# Substitutions in an antibody Fv modelled against a phage portal protein

The starting design was an antibody Fv placed against strands and loops of its target, a Burkholderiaceae phage portal protein (possibly a single domain of it). All structures and binding effects described here were predicted by a model, and none is an experimental result.

Starting design: VH: QVQLVQSGAEVKKPGASVKVSCKASGYTFTDIILHWVRQAPGQGLEWMGRINKTNDVVKYAPRLQDRVTMTRDTSTSTVYMELSSLRSEDTAVYYCARLSMVEPAYWGQGTTVTVSS VL: DVVMTQSPLSLPVTLGQPASISCKSSQSVAENFDRSDLNWFQQRPGQSPRRLIYWGSKLESGVPDRFSGSGSGTDFTLKISRVEAEDVGVYYCMQLGPESSTFGQGTRLEIK

Target: MSAHAYIQWADVPQQLIDTSRQHVDEITEAQIVAFDGCPISGQLFQGSAEYVPHPADIKSLQVEYSFPRAVELRHALVDWFWYHGIHFMVVM

Computed backbone of the complex, before any changes:
């Protein structure tokens, strides 16, 4: 069973948002976001049940990460959250 | 509420081509990839291909790639699937579908294409 | 191309009993976010297909929780914990890949 980490888009410092790289996965249509210095990419998605495609609702978005099993990568991800003061939640 | 509305039934002779349209109504969080799937009478589902509506990049099933073309009319936001050199085994119901994994899946109502002499 | 092989192709089941459908791929199914890009569909007689499961194990909205999906890599399973009369139809797995996508042959579920 995979663990996932979630961060709120609103908690990400604006500088990281401004330099982020985003693309849409052609298979799933998942929106993928990569932040400078973050060791892995995450999935940007609307919070639970509220699929509202209008741009004005983007600020309710979350980023989901597949929580790494590899210790070094997991440590690097958590360190990145901590360094930037980003609160995260792990869901099993 | 999202609906995928397809063009009407077609009857074609062998050797002809058919062009089926699909247009989304309603609003979705994303609207990027449209799939085409067909089903011959009494048979299973066959994936034909997909089009990325933002850049018109297409991927086709290898078995059909020589005969299928998927295009988009940007002025009407309509996607087309054209199958050429029709044969009797192309008789099928043709579906367009959104199979996004970030919102519910949606299927068109299906378009019956009959190829007969 | 990735070949998806379903078993069984015909599945008679007594009402109220569990059902299990296997789907095996010739290559590892593509993954995103530690989830397999694999869908399960149900097609009732005379209807368009309906997605039951996406990402290998996530239940589509409005699908009863007696349906579940599991597996990874090349081996996937759809389970129905207690079959009801409305479950009659054909079930398809589908892998979605970077170059192409493919369906399994289908499994016809019947009440015996």
């Amino acid at each position: 069973m995979s663990a996932h980490a979630y961060i709120q888009w609103a908690d990400v410092p604006q500088q990281l948002i401004d330099t982020s790289r985003q693309h849409v996965d052609e298979i799933t249509e998942a929106q993928i976001v990569a932040f400078d210095g973050c060791p892995i990419s995450g999935q940007l998605f609307q919070g639970s049940a509220e699929y509202v495609p209008h741009p004005a609702d983007i600020k309710s978005l979350q980023v989901e990460y597949s929580f790494p099993r590899a210790v070094e990568l997991r440590h690097a991800l958590v360190d990145w959250f901590w360094y930037h003061g980003i609160h995260f939640m792990v869901v099993m | 509420q999202v609906q995928l509305v397809q063009s009407g039934a077609e009857v074609k002779k062998p050797g002809a081509s058919v062009k089926v349209s699909c247009k989304a109504s309603g609003y979705t969080f994303t609207d990027i990839i449209l799939h085409w799937v067909r089903q011959a009478p009494g048979q299973g589902l066959e994936w034909m291909g997909r089009i990325n509506k933002t850049n018109d990049v297409v991927k086709y099933a290898p078995r059909l790639q020589d005969r299928v073309t998927m295009t988009r009319d940007t002025s009407t936001s309509t996607v087309y699937m054209e199958l050429s050199s029709l044969r009797s085994e192309d008789t099928a119901v043709y579906y367009c579908a959104r199979l996004s994994m970030v919102e519910p899946a949606y299927w068109g109502q299906g378009t019956t294409v009959t190829v007969s002499s | 191309d990735v070949v998806m092989t379903q078993s069984p192709l015909s599945l008679p089941v007594t009402l109220g009993q569990p059902a299990s459908i296997s789907c095996k791929s010739s290559q590892s199914v593509a993954e995103n976010f530690d989830r397999s890009d694999l869908n399960w569909f149900q097609q009732r007689p005379g209807q368009s297909p309906r997605r039951l499961i996406y990402w290998g194990s996530k239940l589509e909205s409005g699908v009863p929780d007696r349906f579940s999906g599991s597996g990874s890599g090349t081996d996937f399973t759809l389970k129905i914990s207690r079959v009801e009369a409305e479950d009659v139809g054909v079930y398809y797995c589908m892998q979605l890949g970077p170059e192409s996508s493919t369906f399994g042959q289908g499994t016809r579920l019947e009440i015996k």

The prefixes H: and L: mark the binder's heavy and light chains, and unprefixed residues belong to the target. Numbering is sequential along each chain.

CDR-H1 and CDR-H3 converged on Glu29, beside the target loop running from Glu26 to Thr28. The light chain met this loop at Ile27 and Thr28, while CDR-L1 extended across strands carrying His4, Gly42, Gln43, Glu64 and Ser66. Each step made one substitution in the reference, meaning the best design so far, and was judged against it.

## 1. H:Ile33Arg

In CDR-H1, H:Ile33 rested against Glu26 and Glu29, with a backbone hydrogen bond to Glu29. The arginine variant was predicted to bind far worse. The model could not place it reliably, so its contacts offered no explanation, although the long, charged side chain may have been hard to accommodate.

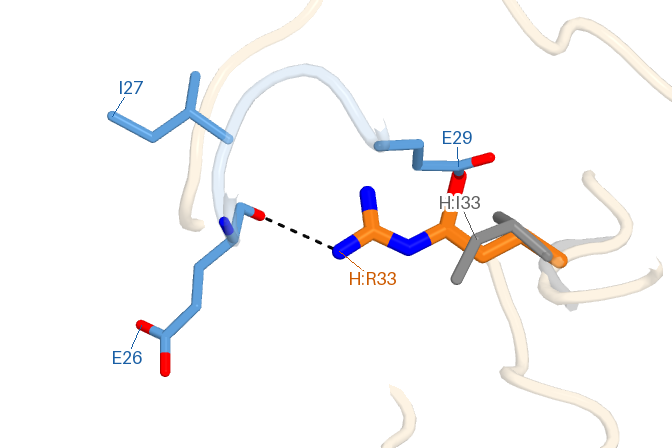
H:Ile33Arg near Glu26, Ile27 and Glu29, with the previous binder superimposed on the new pose (old side chain gray, new one orange, target residues blue). Throughout, dashed lines are the polar contacts of just the one model drawn; a bond that most other predictions lack is treated as absent in the text.

## 2. H:Arg98Ser

H:Arg98, in CDR-H3, formed a salt bridge with Glu29. Replacing it with serine was computed to be unfavorable, and the starting design remained the reference. No dependable binding geometry emerged, but a short, neutral side chain could not have preserved the charge pair, which probably accounted for the loss.

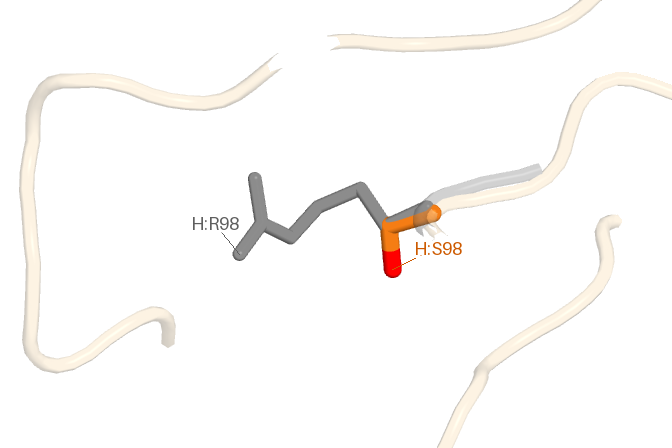
H:Arg98Ser, with the previous binder superimposed on the new pose and no target residue near enough to draw.

## 3. L:Asp37Leu

L:Asp37, in CDR-L1, lay against Ile27. With leucine there, the design was predicted to bind better and became the reference. L:Leu37 contacted both Ile27 and Thr28, H:Ile33 also reached Ile27, and H:Glu103 no longer sat close to the like charge of Glu29. A nonpolar neighbor presumably suited Ile27 better than a carboxylate did, and reduced repulsion may have contributed.

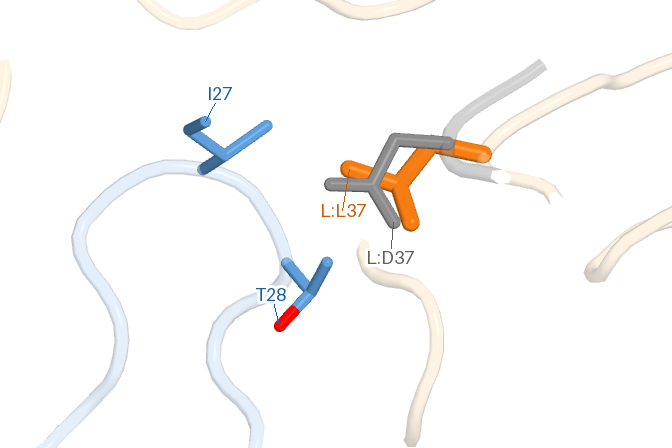
L:Asp37Leu beside Ile27 and Thr28.

## 4. H:Asp31Tyr

Tyrosine replaced H:Asp31, a CDR-H1 residue in contact with Val24. The substitution was computed to be roughly neutral and was not retained. The tyrosine only grazed Glu29, suggesting a peripheral position where neither side chain contributed much.

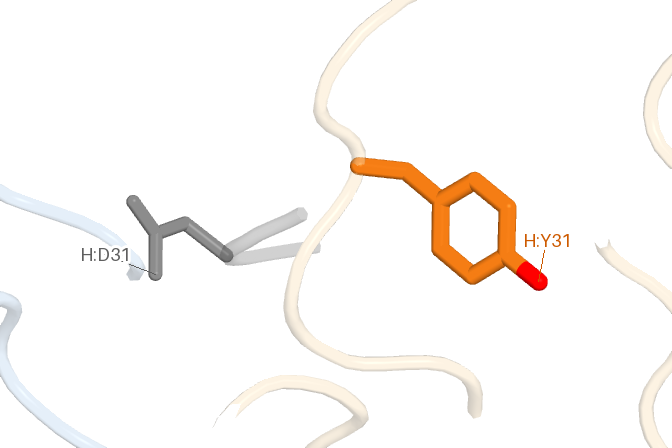
H:Asp31Tyr, with the previous binder overlaid on the new pose and no target residue within drawing range.

## 5. L:Asn32Gln

L:Asn32, in CDR-L1, made only marginal contact with Asp25 and Thr28. Lengthening it to glutamine was expected to help, and the substitution was carried forward. L:Gln32 formed hydrogen bonds with both target residues. The extra methylene apparently brought the same amide group within reach of its partners.

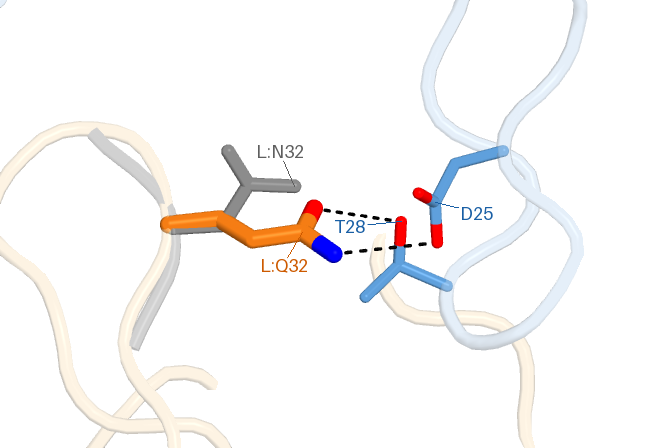
L:Asn32Gln with Asp25 and Thr28.

## 6. L:Phe33His

The neighboring L:Phe33 lay across Ile32, Gly42 and Gln43, and its backbone hydrogen-bonded to His4. The histidine variant was less likely to bind, by the model. It kept the His4, Gly42 and Gln43 contacts but lost Ile32, and L:Gln32 lost its bond to Thr28. A new salt bridge from L:Arg35 to Glu50 did not compensate. The smaller, more polar ring probably covered this patch less well.

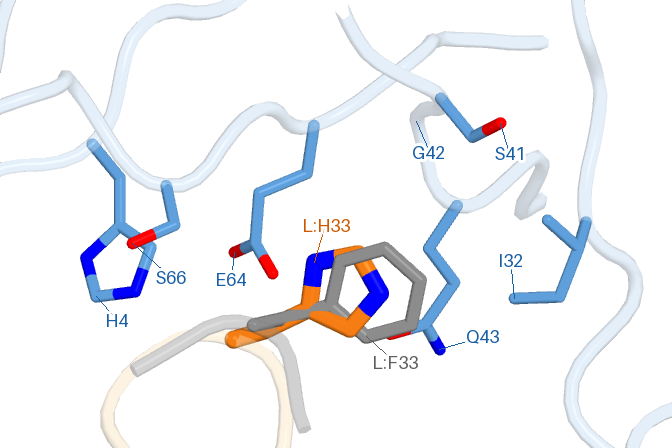
L:Phe33His among target residues including His4, Ile32, Gly42 and Gln43.

## 7. H:Ile32Arg

In the current reference, H:Ile32 of CDR-H1 scarcely reached Glu29. Arginine at this position was computed to be favorable and entered the reference. It formed a salt bridge with Glu29, while H:Ser100 ceased to pack against that residue. The gain most likely came from giving the carboxylate another positive partner alongside H:Arg98.

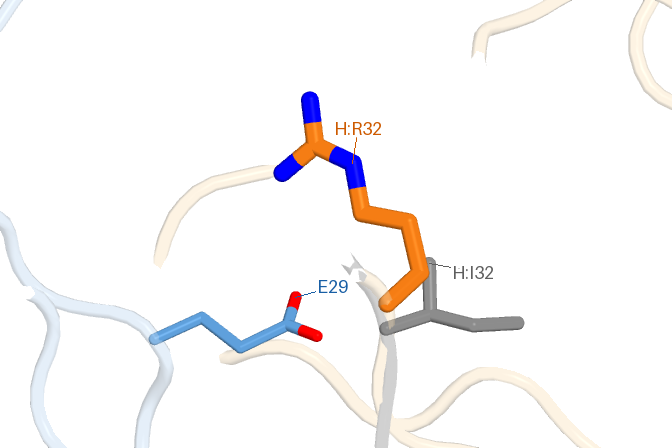
H:Ile32Arg next to Glu29.

## 8. H:Arg32His

The newly installed H:Arg32, paired with Glu29, was changed to histidine. This was expected to hurt, so arginine stayed. Histidine merely brushed Glu29, although H:Ser100 regained its packing there. Being shorter and mostly uncharged at neutral pH, histidine was probably unable to supply the same attraction.

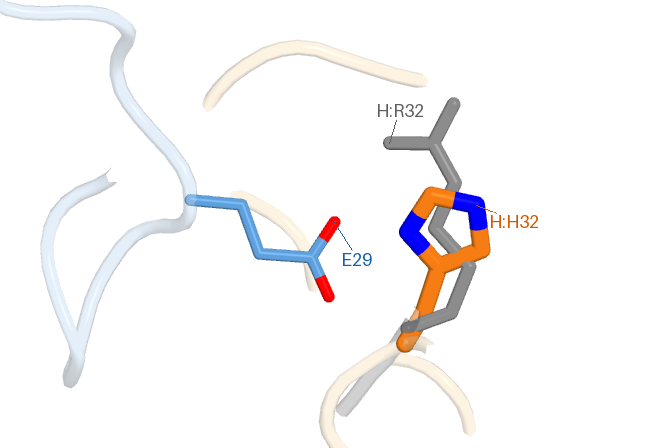
H:Arg32His next to Glu29.

## 9. H:Ile33His

By this step H:Ile33 contacted Glu26, Ile27 and Glu29, and still made its backbone bond to Glu29. The design with histidine was predicted to bind worse. Hydrogen bonds appeared from the histidine to the Glu26 backbone and from the L:Asp34 backbone to Ser2, but the contact with Ile27 disappeared. That nonpolar packing may have been worth more than the added polar bonds.

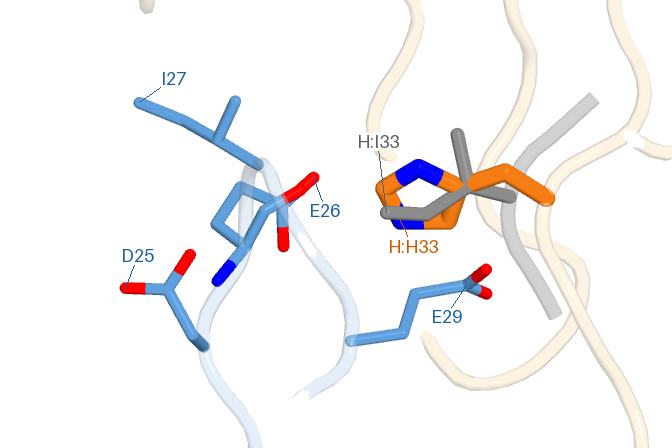
H:Ile33His with Asp25, Glu26, Ile27 and Glu29.

## 10. L:Asp34Tyr

L:Asp34, in CDR-L1, touched Ser2, hydrogen-bonded to Ser66 and formed a salt bridge with Arg69. Tyrosine was computed to be strongly unfavorable. Its ring leaned on Ser66 and Pro68 without either polar interaction, and the backbone bond of L:Phe33 switched from His4 to Ser66. The large penalty plausibly combined a lost charge pair with a loop displaced by the bulky ring.

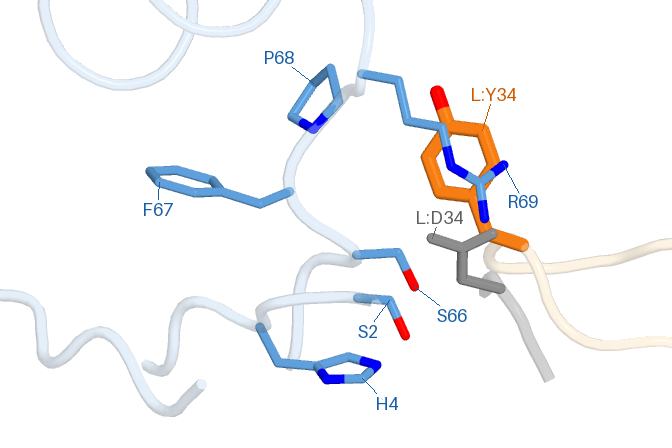
L:Asp34Tyr among Ser2, His4, Ser66, Phe67, Pro68 and Arg69.

## 11. H:Ile33Arg

The substitution from step 1 was repeated in the updated reference, where H:Ile33 touched Ile27 as well as Glu26 and Glu29. By the model, the variant was less likely to bind, though the drop was smaller than before. Arginine preserved those contacts and added hydrogen bonds to the Glu26 and Ile27 backbones, while L:Asp34 traded its bond to Ser66 for one to Ser2. These contacts did not clearly explain the result; the cost of partly burying a polar group was one possibility.

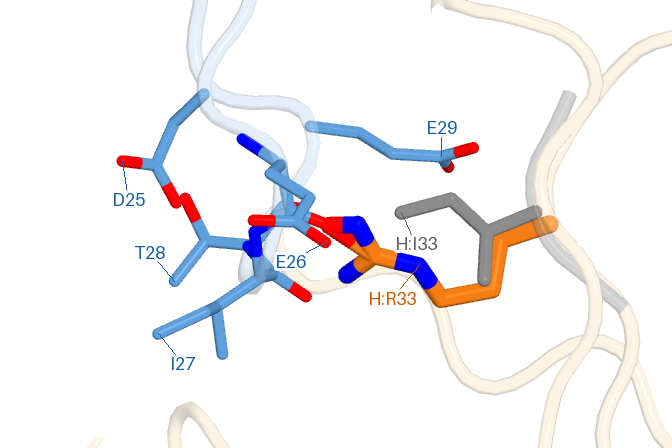
H:Ile33Arg along the target segment from Asp25 to Glu29.

## 12. L:Asp34Glu

Glutamate replaced L:Asp34, which engaged Ser2, Ser66 and Arg69, adding a methylene at unchanged charge. The substitution was expected to hurt. L:Glu34 lay against Ser66, and both its backbone and that of L:Phe33 bonded to this serine, but the Ser2 contact and Arg69 salt bridge were gone. The site therefore seemed to depend on the short reach of aspartate as well as its charge.

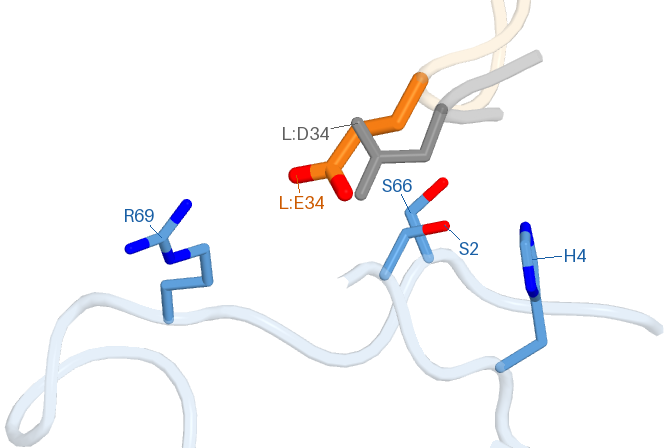
L:Asp34Glu with Ser2, His4, Ser66 and Arg69.

## 13. L:Arg35Asn

L:Arg35, also in CDR-L1, rested on His4, hydrogen-bonded to Tyr6 and formed a salt bridge with Glu64. With asparagine, the design was predicted to bind worse. Only a glancing contact with His4 remained, presumably because asparagine lacked both the length and the charge to engage these strand residues.

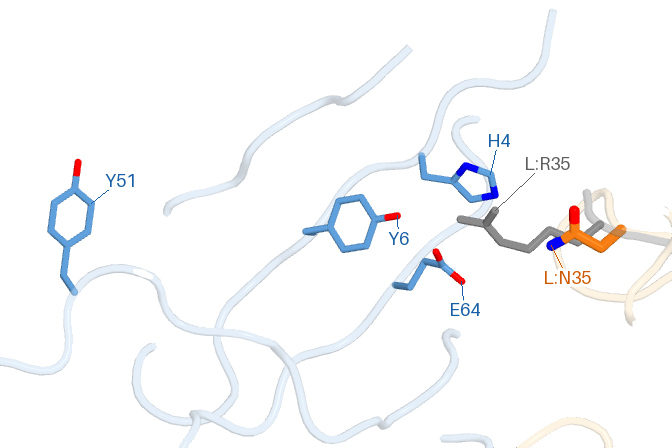
L:Arg35Asn with His4, Tyr6, Tyr51 and Glu64.

## 14. H:Ser100Val

H:Ser100, in CDR-H3, made a hydrogen bond to Glu29. The valine variant was predicted to bind about equally well, leaving the reference unchanged. Valine packed against Thr28 and Glu29, and the L:Asp34 hydrogen bond moved from Ser66 to Ser2. The added packing may have roughly offset the lost hydroxyl.

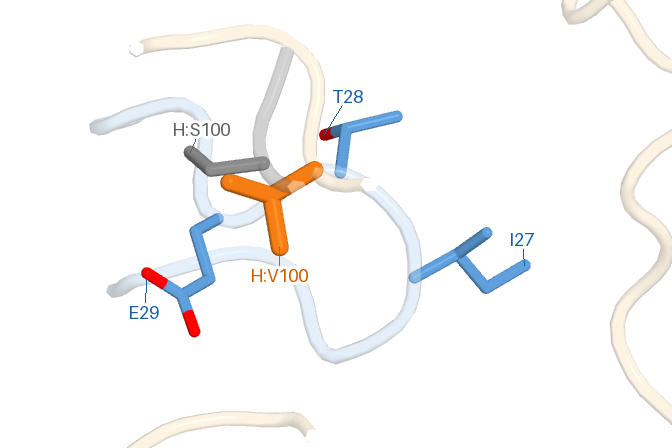
H:Ser100Val beside Ile27, Thr28 and Glu29.

## 15. L:Gln32Phe

Phenylalanine took the place of L:Gln32, the hydrogen-bonding partner of Asp25 and Thr28. The exchange was computed to be unfavorable. The ring contacted Asp25, Thr28 and Ile32, and L:Phe33 gained contacts with Ser41, Glu64 and Tyr65, but L:Leu37 lost Ile27. Broader packing apparently could not repay the cost of covering polar groups without bonding to them.

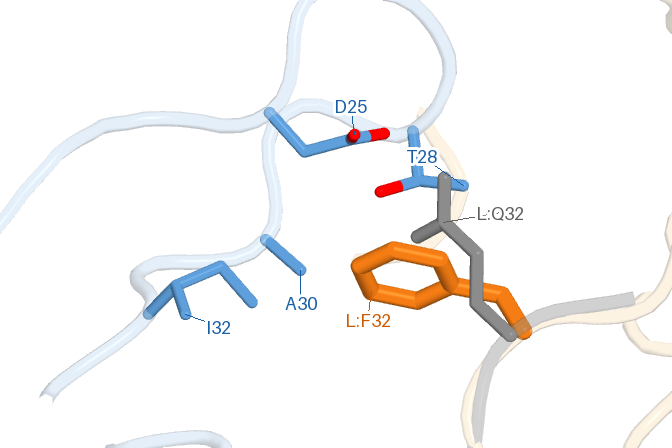
L:Gln32Phe with Asp25, Thr28, Ala30 and Ile32.

## 16. H:Arg32Ser

H:Arg32, salt-bridged to Glu29, was shortened to serine. This made the design less likely to bind, by the model, and arginine was retained. Serine contacted Glu29 and bonded to it through both backbone and side chain. Further hydrogen bonds linked H:Thr30 to Glu29 and H:Asn52 to Glu26, while H:Ile33 lost its packing on Glu26. Together with the isoleucine and histidine variants, this suggested that a long, positive side chain mattered more here than neutral hydrogen bonds.

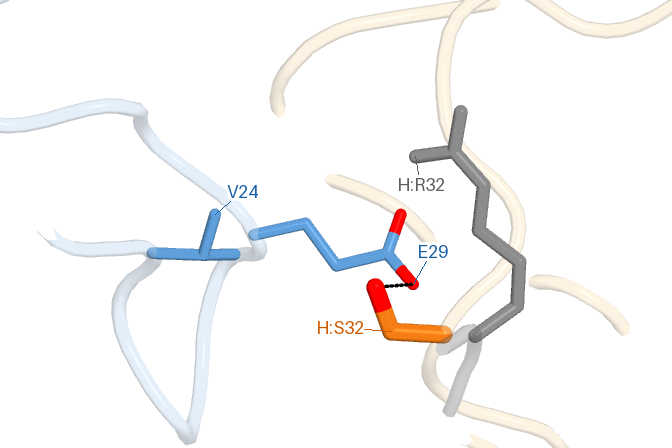
H:Arg32Ser with Val24 and Glu29.

## The final design and the target's preferences

The best design carried L:Asp37Leu + L:Asn32Gln + H:Ile32Arg. It was predicted to bind far better than the starting design, and its interface was modelled with moderate confidence.

Final design: VH: QVQLVQSGAEVKKPGASVKVSCKASGYTFTDRILHWVRQAPGQGLEWMGRINKTNDVVKYAPRLQDRVTMTRDTSTSTVYMELSSLRSEDTAVYYCARLSMVEPAYWGQGTTVTVSS VL: DVVMTQSPLSLPVTLGQPASISCKSSQSVAEQFDRSLLNWFQQRPGQSPRRLIYWGSKLESGVPDRFSGSGSGTDFTLKISRVEAEDVGVYYCMQLGPESSTFGQGTRLEIK

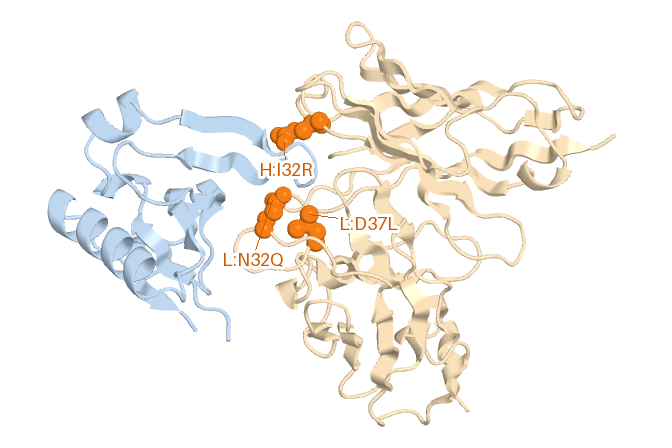
The whole final complex, with the target pale blue, the binder pale orange and side chains that differ from the start as orange spheres.

The predictions favored positive charge around Glu29, supplied by H:Arg32 and H:Arg98, and aliphatic side chains against Ile27, supplied by H:Ile33 and L:Leu37. H:Met101, H:Val102, L:Trp55, L:Leu96 and L:Pro98 also lined the stretch from Ile27 to Ala30 but were never varied. Along CDR-L1, the model preferred an amide long enough to reach Asp25 and Thr28 (L:Gln32), a nonpolar ring over Ile32 (L:Phe33), a short acid for Ser66 and Arg69 (L:Asp34), and a long base for Tyr6 and Glu64 (L:Arg35). H:Asp31 and H:Ser100 each tolerated the one substitution tried.

The predictions argued against giving up the salt bridges, putting polar side chains in place of H:Ile33 or L:Phe33, and introducing aromatic rings at L:Gln32 or L:Asp34. Extra contacts often accompanied worse predicted binding, and the favored side chains were those whose charge, polarity and length matched the target surface they faced.